Reshaping a minibinder against an Actinomycetes carrier domain-containing protein

The starting design is a 92-residue minibinder that lays two helices and their connecting loop against a carrier domain-containing protein from Actinomycetes, possibly a single domain of it.

Target sequence: MTAPWDSAFESILRSVLRTLSDAEPLRADLELAAAGLDSMASVELLLMLEETYGVEIPDELLQPVTFATAGSLWQAVSGLPSAEPRA

Starting design: SARERSEREFREEWNSLKERFEKILREKGLENLEDLEKLKPVISLYREYMRIKREYERRVEEGDEEVEEVLRRKREEMREMEEEILRALRRV

Here is the predicted structure of the unmutated complex.
Amino acid sequence: MTAPWDSAFESILRSVLRTLSDAEPLRADLELAAAGLDSMASVELLLMLEETYGVEIPDELLQPVTFATAGSLWQAVSGLPSAEPRA
Amino acid sequence: SARERSEREFREEWNSLKERFEKILREKGLENLEDLEKLKPVISLYREYMRIKREYERRVEEGDEEVEEVLRRKREEMREMEEEILRALRRV
Repeated sequence: MTAPWDSAFESILRSVLRTLSDAEPLRADLELAAAGLDSMASVELLLMLEETYGVEIPDELLQPVTFATAGSLWQAVSGLPSAEPRA
Repeated sequence: SARERSEREFREEWNSLKERFEKILREKGLENLEDLEKLKPVISLYREYMRIKREYERRVEEGDEEVEEVLRRKREEMREMEEEILRALRRV
């Protein structure tokens, strides 16, 4: 399986990756920096993922290796516990 | 329409924050993915800003006439948070 994620993850990545053609499949081994992910785009991506999946990515995971590929990012996000709703 | 005006003004404010943020990143040489680690001090503030922005968008979508003052207050709150984010970034 080369794309373990849902359509929401794919849409978010495509919205921040400027060089990815709409015709290209989003592969798990896609190197995000080579696809155009810079520091500002990574902050935007972080925030969109947290909102969409109801998680908070801990500071320990805010490093380049986490964002190296689409697959490594998905594994980091999908392994996080849900943030509890605040009352 | 008032709804369309509010949405346009909202996008303009968001784009303005992004532009100012990017300018400071350029000035400090922090534009690359490897620099993400250095941005940790500002990310919690950015999370708060995005929560305020989401609430503003929700109220605009509701289209309630009574929300004009609420929308004005939310825009003021967003501007204050924008300045706080940018001050924190300059200290990185």

The binder's first helix covers target Met40 and pairs with Glu44, while its loop hydrogen-bonds to target Ser39. Its second helix runs from target Phe67 across Leu46 and Leu47 to the acidic Glu50, Glu51 and Glu56. All structures and binding outcomes here come from computational prediction, not measurement. Each mutant is built on the running best and compared with it.

The first mutant combines p.Leu30Phe and p.Leu33Met. Binder Leu30, in the loop, hydrogen-bonds through its backbone to target Ser39, and Leu33, in the second helix, rests on target Leu37 and Phe67. Predicted affinity falls sharply. Met33 keeps those partners, but two loop bonds to Ser39 disappear, suggesting that the loop's fit is disturbed.

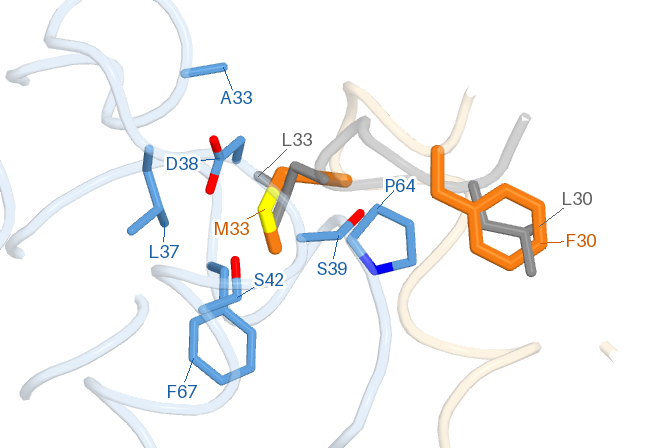
Mutations p.Leu30Phe and p.Leu33Met near target Leu37, Ser39 and Phe67, with old side chains gray, new ones orange and target residues blue. Only one of the repeated predictions is pictured each time, with dashes for its possible hydrogen bonds; the text follows the consensus of the predictions, so the two can differ.

With p.Leu33Pro and p.Glu37Gly, the same leucine changes alongside binder Glu37, which lies against target Gln63 and Pro64. This mutant ranks lower. Pro33 meets target Asp38 instead of the hydrophobic pair, and Gly37 only grazes target Leu62, so lost packing is a likely cause.

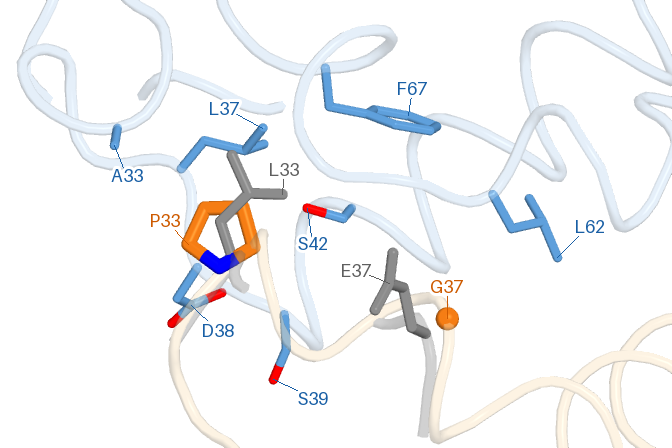
Mutations p.Leu33Pro and p.Glu37Gly near target Asp38, Leu62 and Phe67.

Next come p.Arg47Glu and p.Arg54Lys, farther along the second helix. Binder Arg47 forms salt bridges with target Glu50 and Glu56 and hydrogen-bonds to the Ile57 backbone, while Arg54 touches target Glu51. The mutant is predicted to bind worse. Lys54 keeps its contact, but Glu47 puts negative charge beside two target acids, which probably repel it.

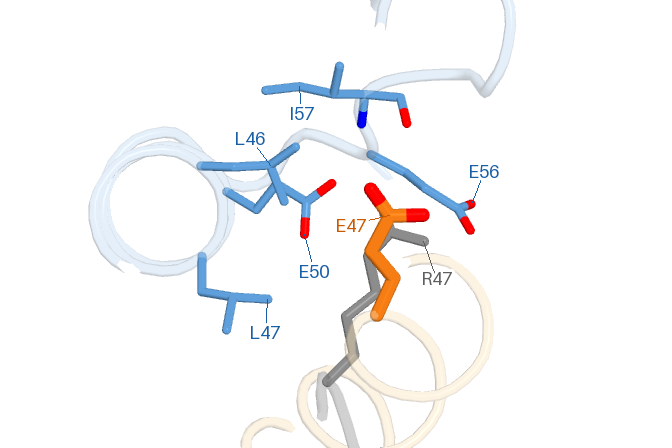
Mutation p.Arg47Glu beside target Glu50, Glu56 and Ile57.

The pair p.Glu34Trp and p.Leu36Glu replaces a glutamate that skims target Pro64 and a leucine seated on target Ser42 and Phe67. It ranks far lower. No reliable bound arrangement emerges, so new contacts cannot be read, although burying a charge in place of leucine would plausibly be costly.

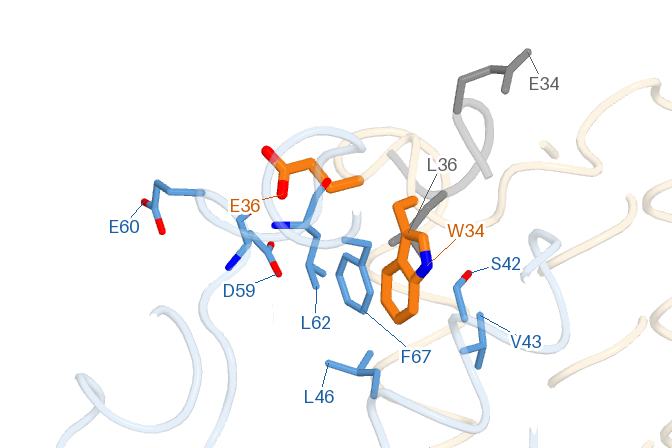
Mutations p.Glu34Trp and p.Leu36Glu, overlaid on the earlier design's pose, near target Ser42 and Phe67.

In p.Asn32Glu with p.Tyr46Leu, the loop asparagine brushes target Asp38 and Ser39, and the second-helix tyrosine covers target Val43 and Leu47. Predicted affinity rises, and both mutations enter the running best. Glu32 stays peripheral, binder Leu46 retains target Leu47, and binder Trp14 gains contact with target Met40. A wholly nonpolar residue may suit position 46, though neither mutation is tested alone.

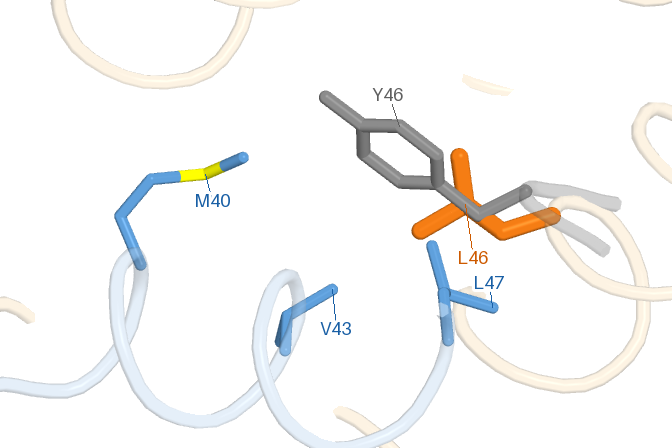
Mutation p.Tyr46Leu near target Met40, Val43 and Leu47.

Binder Lys18, in the first helix, touches target Met40 and pairs with Glu44, while Arg54 now only grazes target Glu51. Introducing p.Lys18Arg and p.Arg54His leaves the ranking about level, and neither is kept. Arg18 preserves the salt bridge, as expected from its charge, and His54 leans on Glu51.

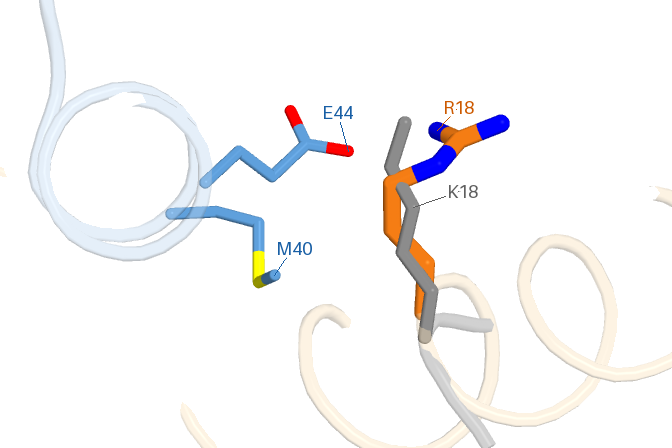
Mutation p.Lys18Arg beside target Met40 and Glu44.

Back in the loop, p.Leu30Gln and p.Glu31Leu alter two residues whose backbones bond to target Ser39. This mutant is predicted to bind more weakly. Leu31 keeps its bonds, but Gln30 loses its own, and binder Leu33 leaves target Leu37. Side chains may help position a loop even when its backbone makes the contacts.

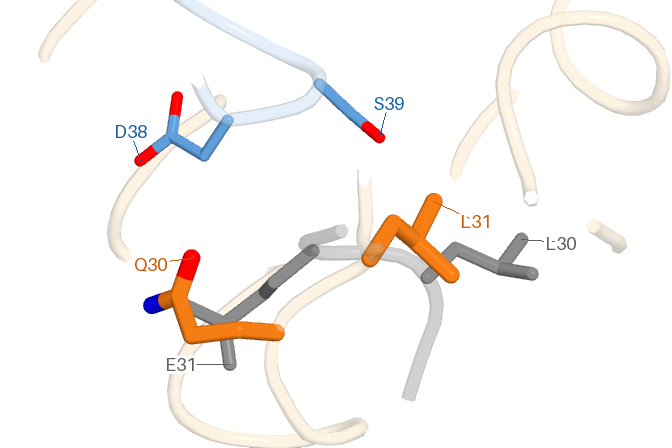
Mutations p.Leu30Gln and p.Glu31Leu beside target Asp38 and Ser39.

The mutations p.Glu37Pro and p.Tyr49Arg replace a glutamate touching target Pro64 and a second-helix tyrosine with no lasting target contact. The mutant ranks higher and becomes the running best. Pro37 fits against target Gln63 and Pro64, Arg49 finds no steady partner, and binder Arg54 gains a salt bridge to target Glu51. Proline may stiffen the early part of the helix, and the more positive net charge may suit this acidic target, but the contributions cannot be separated.

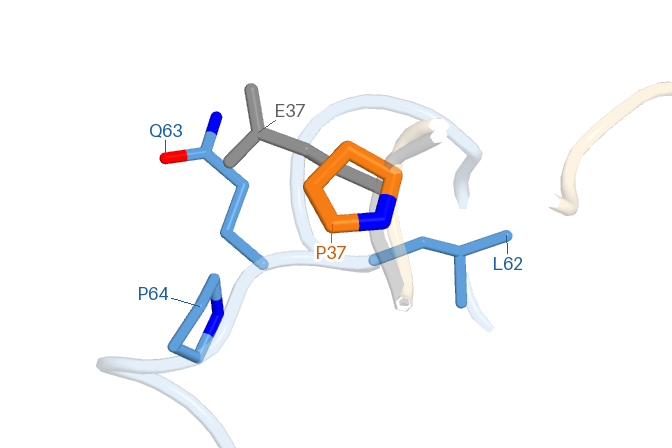
Mutation p.Glu37Pro near target Leu62, Gln63 and Pro64.

With p.Glu32Asn and p.Leu46Phe, the changes fall on the loop residue skimming target Asp38 and Ser39 and the leucine facing target Leu47. Predicted affinity holds about steady, so the running best stays. Phe46 reaches both target Val43 and Leu47, suggesting room for either an aliphatic or an aromatic hydrophobe.

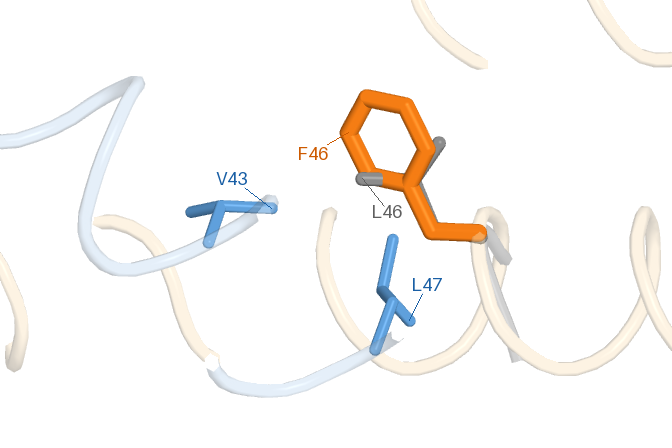
Mutation p.Leu46Phe beside target Val43 and Leu47.

Another mutant joins p.Glu32Ile, at that lightly engaged loop site, with p.Arg47Ile, where the arginine now bridges target Glu50, Glu56 and Asp59. It is predicted to bind far worse. Binder Ile32 meets target Ser39 and Met40, and Ile47 meets target Leu47 and Leu62, but the binder shifts and loses two earlier loop bonds. The new packing apparently cannot replace the polar network.

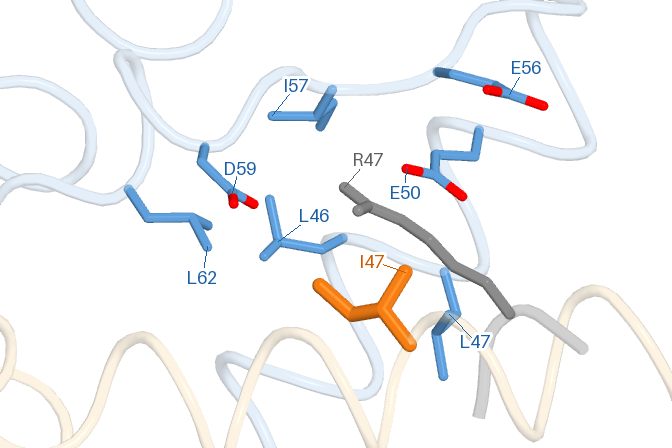
Mutation p.Arg47Ile among target Leu47, Glu50, Glu56, Asp59 and Leu62.

In the first helix, p.Phe21Ser and p.Glu22Tyr change two residues lying on target Met40. The mutant ranks about the same and is set aside. Both replacements still touch Met40, and Tyr22 hydrogen-bonds to target Asp38, perhaps offsetting the loss of the phenylalanine ring.

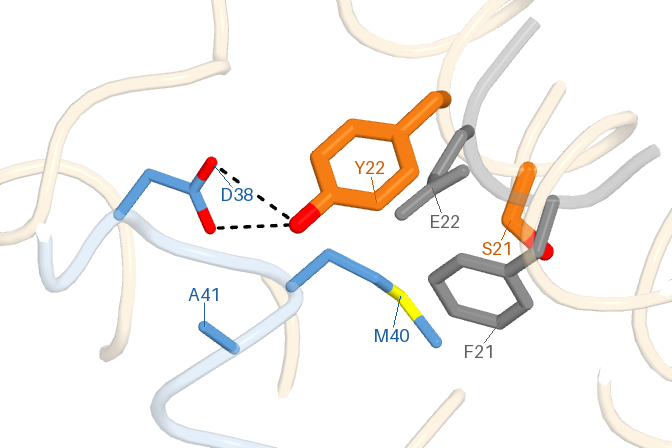
Mutations p.Phe21Ser and p.Glu22Tyr near target Asp38 and Met40.

Binder Trp14 contacts target Met40 and hydrogen-bonds to Glu44, while the Glu31 backbone holds target Ser39. With p.Trp14Leu and p.Glu31His, predicted affinity falls. His31 preserves the backbone bonds, and Leu14 keeps the packing but not the hydrogen bond. Losing the indole may matter, although position 31 could also contribute.

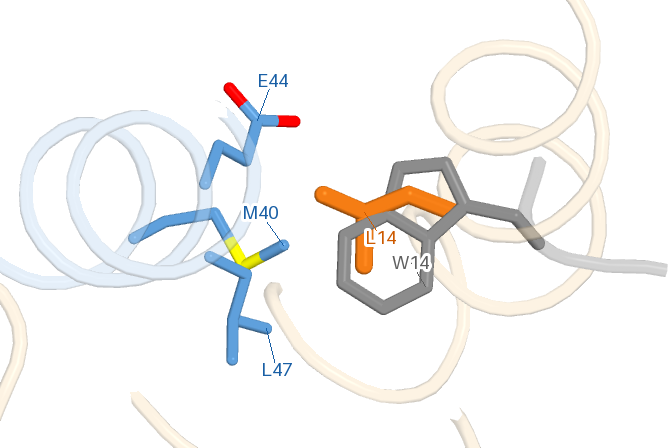
Mutation p.Trp14Leu near target Met40, Glu44 and Leu47.

The pair p.Leu25Gln and p.Pro37Leu exchanges a first-helix leucine on target Met40 and the proline on target Gln63 and Pro64. The result ranks lower. Gln25 trades Met40 for a hydrogen bond to target Ser39. Leu37 keeps the proline's partners, but binder Leu36 and Ile43 part from target Leu62, so thinner hydrophobic packing may be responsible.

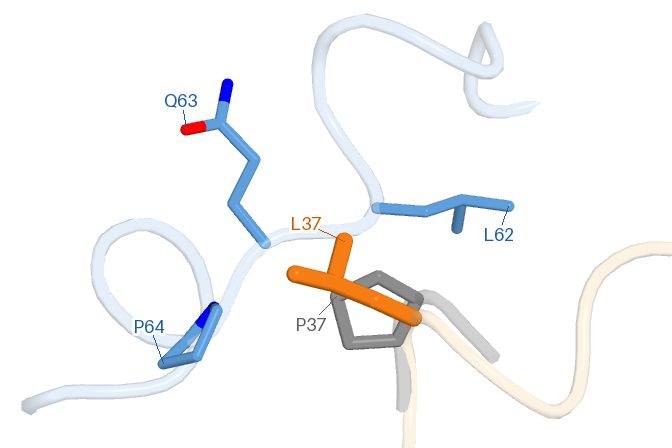
Mutation p.Pro37Leu near target Leu62, Gln63 and Pro64.

Next, p.Glu32Tyr and p.Arg54Lys change the residue brushing target Asp38 and Ser39 and the arginine paired with target Glu51. The ranking hardly moves, and the running best stands. Tyr32 remains marginal and Lys54 has no stable contact, suggesting that this salt bridge is dispensable.

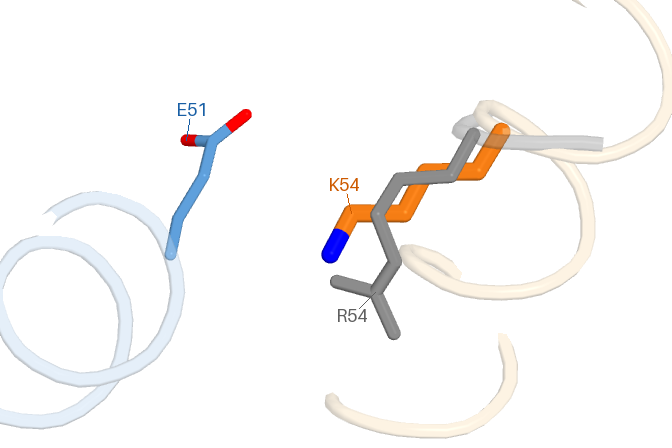
Mutation p.Arg54Lys near target Glu51.

The mutation p.Glu32Gly revisits the same loop site, alongside p.Val42Pro at a second-helix position with no persistent target contact. Predicted binding is essentially unchanged, and neither is carried forward. Contacts at both sites stay as they were and do not explain why a proline is tolerated within the helix.

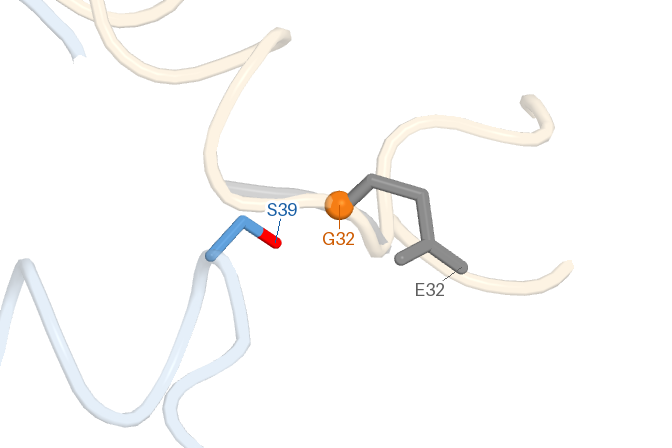
Mutation p.Glu32Gly near target Ser39.

With p.Glu22Lys and p.Glu32Asn, the binder exchanges two acids, one on target Met40 and one just reaching target Asp38 and Ser39. The mutant ranks about level and is not adopted. Both contacts persist, so charge at these sites seems to matter little.

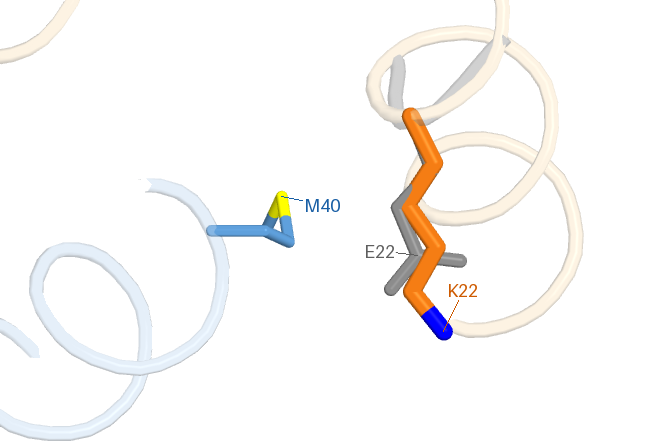
Mutation p.Glu22Lys beside target Met40.

Binder Leu33 sits on target Leu37, Pro64 and Phe67, while Arg47 holds three target acids and the Ile57 backbone. On introducing p.Leu33Trp and p.Arg47Val, predicted affinity falls steeply. Trp33 adds contacts with target Ala33 and Asp38, but Val47 scarcely reaches target Leu47 and Glu50. The lost arginine network is a likely cause, though tryptophan's bulk may add to it.

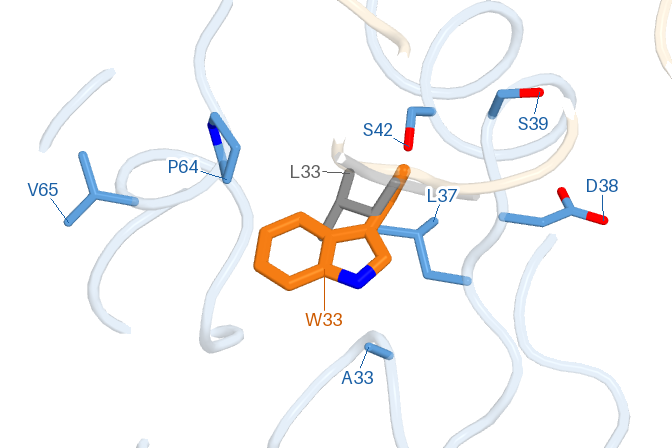
Mutation p.Leu33Trp near target Ala33, Leu37, Asp38 and Pro64.

The best design overall carries p.Asn32Glu, p.Glu37Pro, p.Tyr46Leu and p.Tyr49Arg. It ranks far higher than the start, and its interface is predicted with confidence.

Final design: SARERSEREFREEWNSLKERFEKILREKGLEELEDLPKLKPVISLLRERMRIKREYERRVEEGDEEVEEVLRRKREEMREMEEEILRALRRV

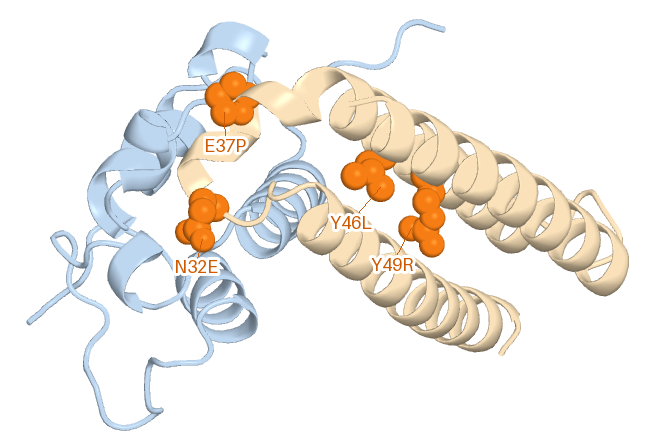
The final complex, with the target pale blue, the binder pale orange and side chains that differ from the start as orange spheres.

For this target, the predictions favor arginine at binder position 47, reaching target Glu50, Glu56, Asp59 and the Ile57 backbone. They favor leucines at binder positions 33 and 36 around target Phe67, proline at 37 against target Gln63 and Pro64, and leucine or phenylalanine at 46 on target Leu47. In the first helix, they favor Trp14 and Leu25 around target Met40 and a positive residue at 18 for target Glu44. In the loop, they favor keeping Leu30 and Glu31, whose backbones hold target Ser39.

Binder positions 22, 32 and 54 appear permissive. The changes to avoid are acidic or aliphatic residues at 47, charge at 36, replacement of Leu33, and anything that loosens the loop's hold on Ser39. Because every mutant carries two mutations, these preferences for individual positions remain inferences.